# Fitting a minibinder to dephospho-CoA kinase

This site on Bifidobacterium dephospho-CoA kinase mixes oily side chains with charged and polar ones, mostly on helices. A binder has to cover the oily surface without stranding polar groups away from water or a partner.

Target sequence: MIRIALTGGIAAGKSTVSQHLRECGIAVIDYDELTHILQEPGSPAIMLLEQRFGPDVIDADGRVDRAALAARVFGGAQGDNTALADLNAIMHPLIDQLAAEAERHVLAVNPNAVIVHDIPLYADVHEHLPVTFDHVMTVEAPVSTRVQRMMRTRAMSREQALARIVNQATSEQREQLADAVIDGNAAIPDMDCQVDQLLRSWHVPMAATHAPSERL

Starting 93-residue binder: MIKELAKVTSKKVNLAILEDEDGELILVAPKKPSGYAPILEDIEIESSVIKVKSKDKDYVLKELYKILKEKLGKKEFEKEAEKLAKKYKEKLK

Predicted complex (target, then binder):
Amino acid sequence: MIRIALTGGIAAGKSTVSQHLRECGIAVIDYDELTHILQEPGSPAIMLLEQRFGPDVIDADGRVDRAALAARVFGGAQGDNTALADLNAIMHPLIDQLAAEAERHVLAVNPNAVIVHDIPLYADVHEHLPVTFDHVMTVEAPVSTRVQRMMRTRAMSREQALARIVNQATSEQREQLADAVIDGNAAIPDMDCQVDQLLRSWHVPMAATHAPSERL
Amino acid sequence: MIKELAKVTSKKVNLAILEDEDGELILVAPKKPSGYAPILEDIEIESSVIKVKSKDKDYVLKELYKILKEKLGKKEFEKEAEKLAKKYKEKLK
């Protein structure tokens, strides 16, 4: 089994890399998807979040009300200085448990699988992750490119895009943690080529790319 | 190209000074502190996050120090201010 971490800056092109990995037959565990699962009724997060932050952080459908939760965590003018730490202490173990379950399912089918953990906030959480990675790759692009992409594709103002970039670890911090950097400013075929070269250099077994077999 | 000239990241603050293509300095102070949980990563928190736009490098740095002083205790502020003064001078050179 080979375990790889994939991270990158917002709008740097990480989703392009993630999609290409899936097309190569590599299992991708998407930590944003795991976080969304935990927001749904019946997840273990619902009770724990309600106990810590009160019933108003759960909406009428039994889902996490993220706006209400954000207000409690970031709007703490009244001395709730542990709110963010308590939120992290609830959410990170649950995300890690779901990731471990997903990995076990992949390994049950193929004990020699290559598994990519797609972790957008890797730089923020890496010291506390319960697994180690054989390789870490990050997708990077210039700040100006990322701003333009957010403005074009997500209807953000320039100011909103700059805020999102400043909220994240710097490219330098992500690159210091990575053993490979993918140029997210390149065209998609060039990004795919960079990924293929890394996988080859790491001797990762992969399915050949990848036209579906067309039969009669 | 937009360049990052200074960055302060802690449990209490998340601040940067960026230089835009025209050489204007932008002090950005998002509401979310560093280390926030993934469940809130994509939540837009209301408010203007740009505190200062100016070509005056000393003025922008002084405004960053004001925000740090408001958000940090005295000991933490002094530590961060020393680091920023060194790094900011190097990048402006």

All structures and binding changes here are computed predictions, unconfirmed by measurement. Each variant is built on and compared with the working design, the best so far. Residues belong to the binder unless marked as the target's.

## The sheet and the first helix

Q: I2 touches target V143, strand residue A16 touches target V166, and P30 meets target A163, V166 and N167. Do I2L, A16F and P30S together raise affinity?

A: No, predicted affinity is about the same, and the starting design stays. L2 shifts to target R158, F16 keeps target V166, and S30 hydrogen-bonds to target N167. Losses elsewhere may offset that bond.

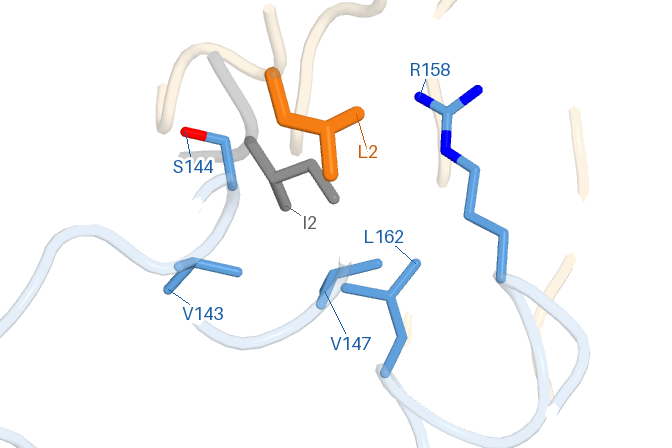
I2L near target V143 and R158, with the old side chain gray, the new one orange and target residues blue. Dashes in these pictures mark polar contacts in a single prediction; the discussion ignores those that don't recur across predictions.

Q: G35 only grazes the target, E41 rests on target L121, and I50 on target E159. What's the binding outcome of G35S, E41Q and I50E?

A: No meaningful shift is predicted, so none is kept. S35 and Q41 hydrogen-bond to target N167 and D32, respectively, while E50 nearly loses contact. The new bonds may merely replace bonds to water.

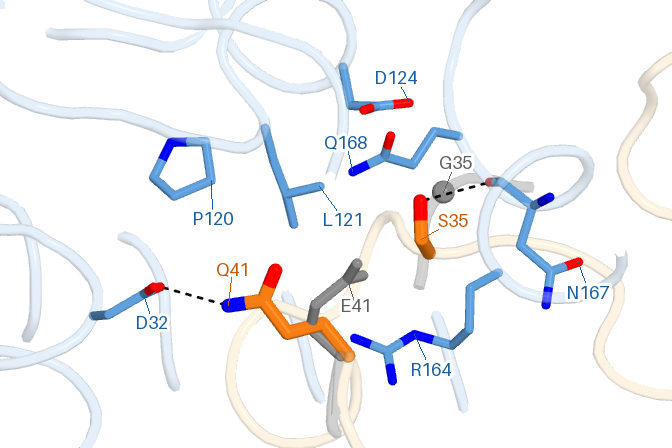
E41Q and G35S with target D32, L121 and N167.

Q: I26 has no steady partner, while helix residues E41 and I45 touch target L121 and F74, respectively. Quick check on I26K, E41W and I45L: gain, loss, or wash?

A: A predicted loss. The variant cannot be placed reliably, so contacts do not reveal which swap is responsible.

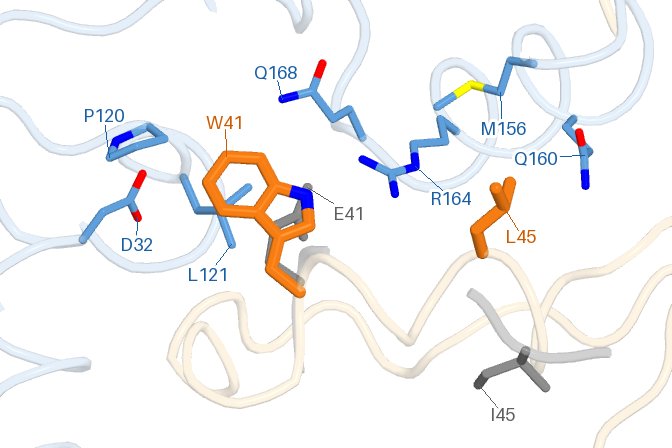
E41W and I45L with target D32, L121 and R164.

## The long loop and its flanks

Q: Loop residue K32 leans on target F74. Any binding penalty from K32I?

A: None is predicted, and no bonus either, so K32 stays. Isoleucine keeps target F74 and adds target N167, while L40 loses target R66, perhaps an even trade.

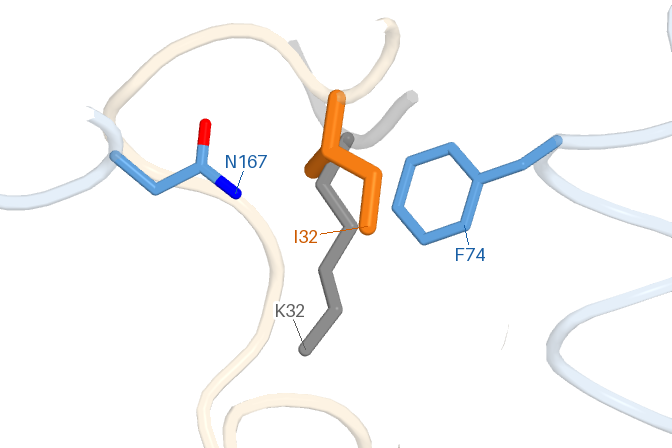
K32I beside target F74 and N167.

Q: M1 touches target P142, and N14 hydrogen-bonds to target V166 and N167. I39 sits in a pocket of target T35, Q39, V64, L69, L87 and M91. Do M1F, N14L and I39S improve affinity?

A: No, predicted affinity falls sharply, and no dependable pose emerges. Serine probably underfills the oily pocket, and leucine's side chain cannot hydrogen-bond, but neither effect is isolated.

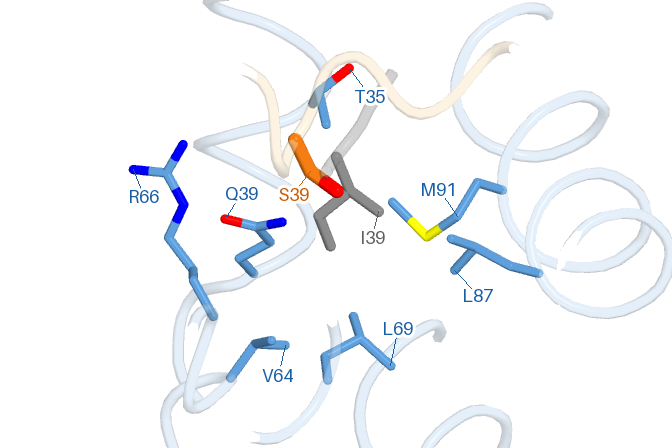
I39S among target V64, L69, L87 and M91.

Q: Besides filling that pocket, I39 hydrogen-bonds through its backbone to target R66. What's the binding outcome of I39L?

A: No meaningful computed shift, so I39 stays. Leucine keeps the bond and much of the pocket, though it loses target L69 and L87. A similarly sized nonpolar residue seems acceptable here.

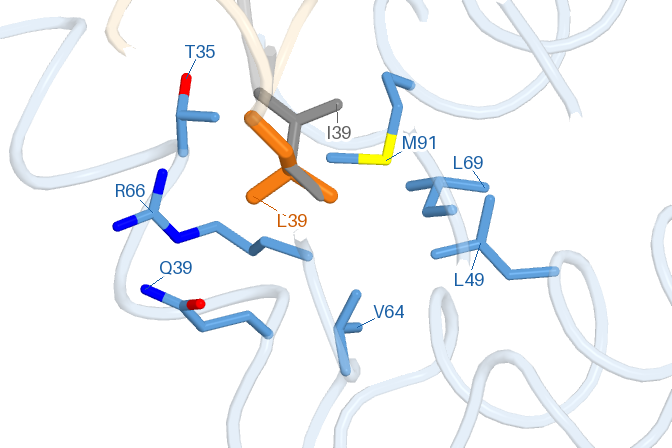
I39L among target T35, Q39, V64 and M91.

Q: P30 lies against target A163, V166 and N167, P38 against target H92 and I95, and I45 against target F74. P30V, P38A and I45L: gain, loss, or wash?

A: A large predicted gain, and all three enter the working design. V30 keeps proline's partners, A38 makes little contact, and L45 now lies on target A163, R164 and N167. Valine generally suits a strand better than proline, and leucine may extend the packing beside it. No swap earns sole credit, especially as I45L also appears in an earlier losing variant.

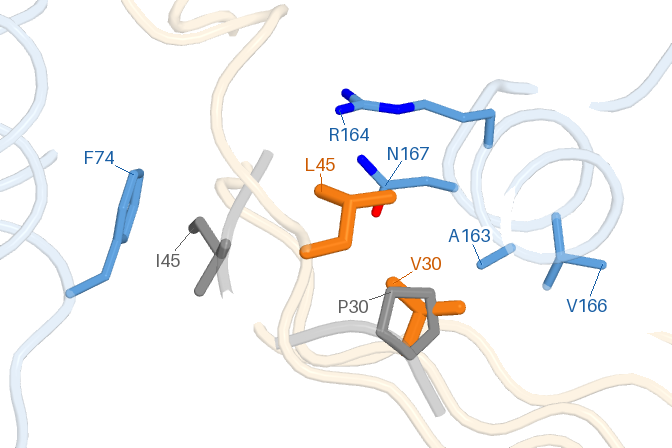
P30V and I45L with target F74, A163, R164, V166 and N167.

Q: A38 skims the target, I39 fills its pocket, and D42 forms a salt bridge with target R66. Any binding penalty from A38F, I39Q and D42K?

A: Yes, a predicted penalty. F38 takes over most of the pocket, binder Q39 moves to target D32, and K42 loses the salt bridge. Refilling the pocket apparently cannot make up for the other changes, which include a positive charge near target arginines.

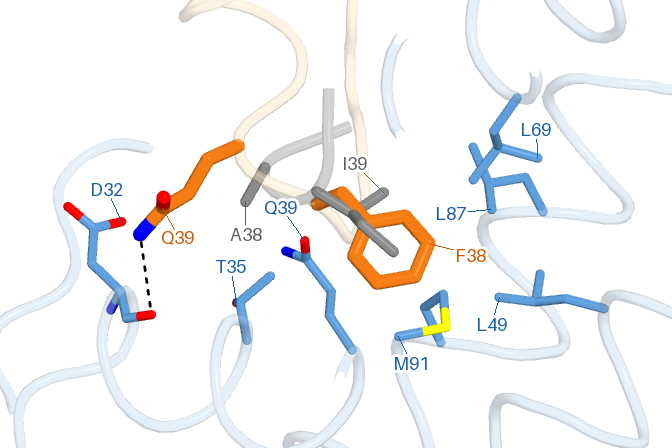
I39Q and A38F with target D32, L69, L87 and M91.

## The sheet face and neighbouring loops

Q: V28, on the third strand, presses against target V166. Is V28A a gain-of-affinity swap?

A: No, it greatly reduces predicted affinity. Alanine hardly reaches target V166, and K7 and N14 also lose interactions with that residue. This lone swap suggests that valine's two extra methyl groups help seat the surrounding sheet.

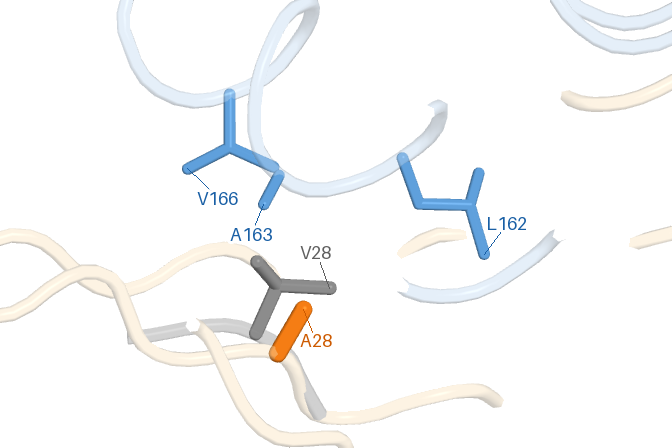
V28A facing target L162, A163 and V166.

Q: N14 and V30 both meet target V166 and N167, while L40 nestles among target R66, L69, A70, V73, F74 and L87. What's the binding outcome of N14I, V30Y and L40W?

A: A steep predicted reduction, with no trustworthy pose. Two large rings may crowd already filled spaces, and isoleucine lacks asparagine's hydrogen-bonding amide.

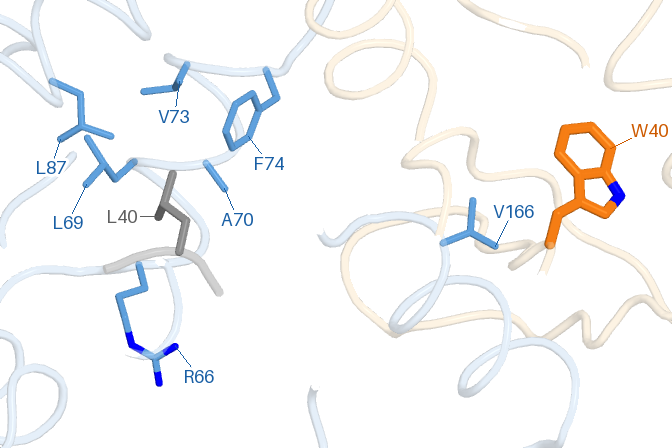
L40W, overlaid on the working design's pose, among target L69, V73, F74 and L87.

Q: I2 contacts target V143 and S144, V28 contacts target V166, and V49 contacts target E159. Quick check on I2L, V28W and V49R: gain, loss, or wash?

A: A heavy predicted loss, and the binder's placement is uncertain. I2L appears in an earlier neutral variant, so suspicion falls on the other two, particularly tryptophan's bulk in a space that seems sized for valine.

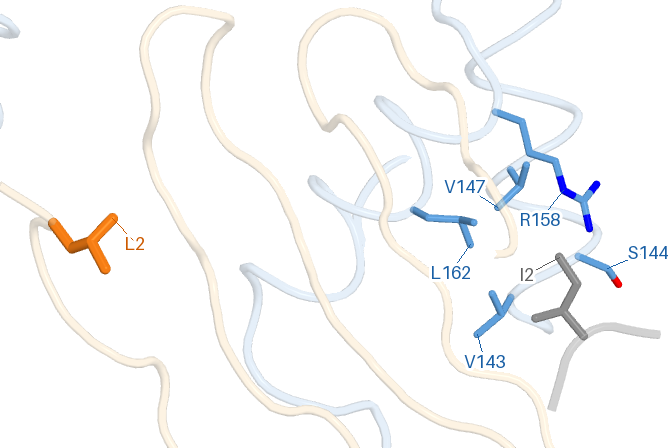
I2L, overlaid on the working design's pose, near target V143, S144 and R158.

Q: I2 and V28 have those same partners, while loop residue Y36 touches target L121 and V125 and bonds through its backbone to target N88. Any binding penalty from I2F, V28F and Y36I?

A: Yes, a severe one is predicted, without a credible pose. Crowding at position 28 is again plausible, though losing tyrosine's packing could also matter.

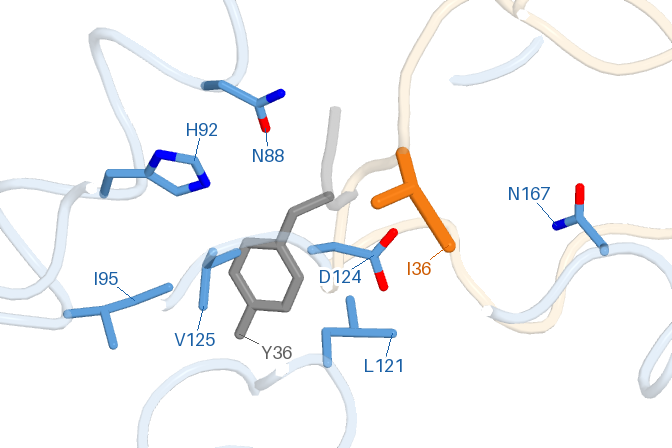
Y36I with target N88, L121 and V125.

Q: E4 brushes target T170, N14 hydrogen-bonds to the backbone of target V166 and N167, and V49 touches target E159. Do E4K, N14E and V49A raise affinity?

A: No, modelled affinity drops a long way, although K4 gains a salt bridge with target E172. E14 stays in contact but loses the hydrogen bonds, probably because glutamate cannot donate to backbone carbonyls. A49 also gives up most of its contact.

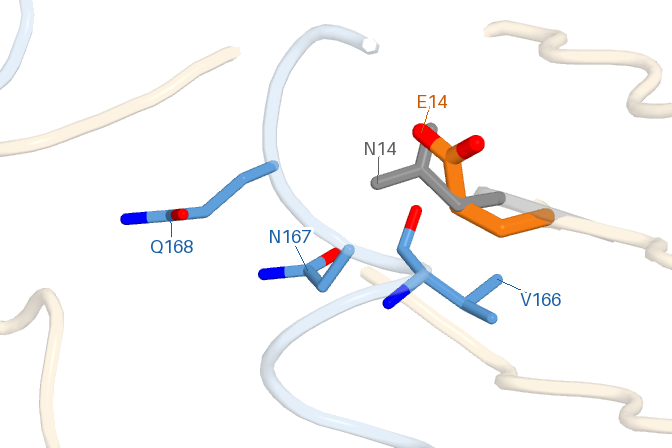
N14E beside target V166, N167 and Q168.

## Around target L162

Q: L18, on the second strand, scarcely reaches target L162 and V166. What's the binding outcome of L18F?

A: A predicted improvement, which joins the working design. Phenylalanine settles against target V143, L162 and V166, probably filling a nonpolar gap that leucine leaves open.

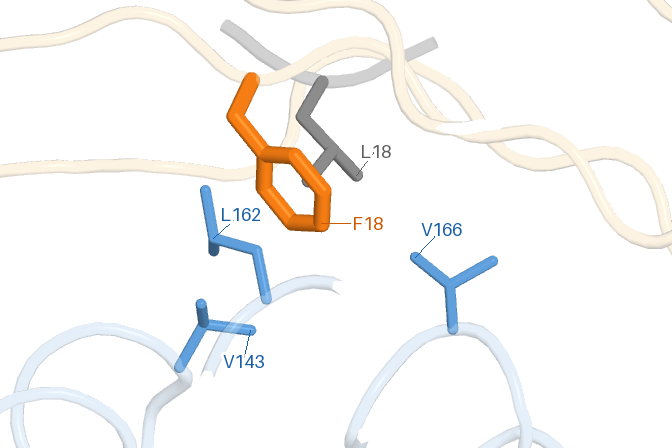
L18F with target V143, L162 and V166.

Q: I26, on the third strand, now rests on target L162. I26R: gain, loss, or wash?

A: A computed loss, so I26 stays. Arginine forms a salt bridge with target E159, but leaves target L162 and sits close to positively charged target R158. Repulsion and lost nonpolar packing likely outweigh the new pairing.

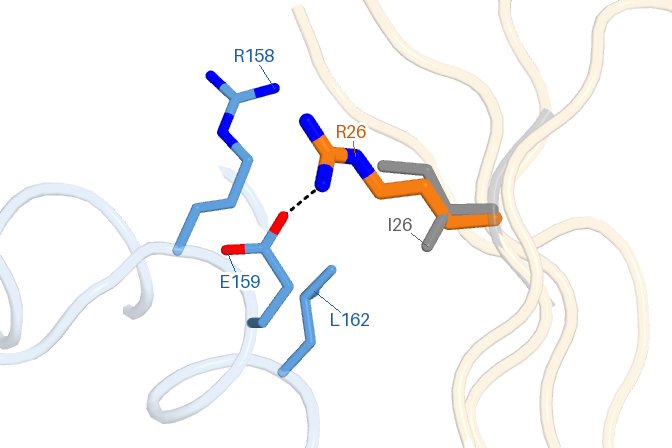
I26R with target R158, E159 and L162.

## What the target wants

The best design carries L18F, P30V, P38A and I45L. It has a confidently modelled interface and is predicted to bind far better than the start.

Final sequence: MIKELAKVTSKKVNLAIFEDEDGELILVAVKKPSGYAAILEDIELESSVIKVKSKDKDYVLKELYKILKEKLGKKEFEKEAEKLAKKYKEKLK

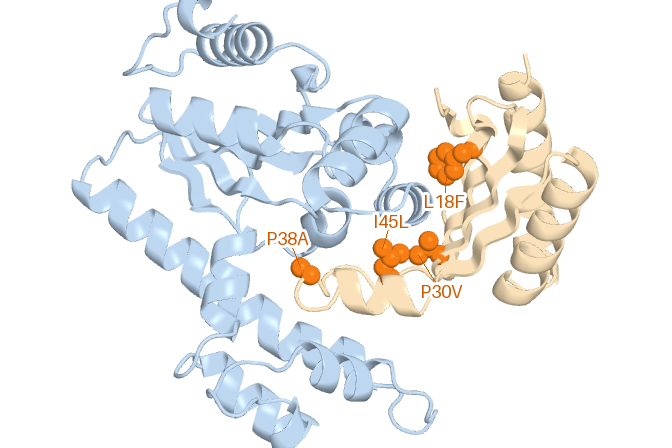
The final complex, with the target pale blue, the binder pale orange and changed side chains as orange spheres.

The predictions favor two closely fitted nonpolar patches. In the first, F18, I26, V28 and V30 cover target L162, A163 and V166, with L45 alongside and the N14 amide bonding to the target backbone. Single swaps support an aromatic ring at 18, valine over alanine at 28, and isoleucine over arginine at 26. V30, A38 and L45 are supported only as a set.

In the second, isoleucine or leucine at 39 fills the pocket by target M91, and L40 covers target V73 and F74. Nearby, acidic D42 pairs with a target arginine.

The predictions argue against shrinking V28 or trading nonpolar packing for a salt bridge beside a like charge. Less certainly, because those swaps come in groups, they also disfavor aromatic rings at 28, 30 and 40, polar residues at 39, and replacing N14.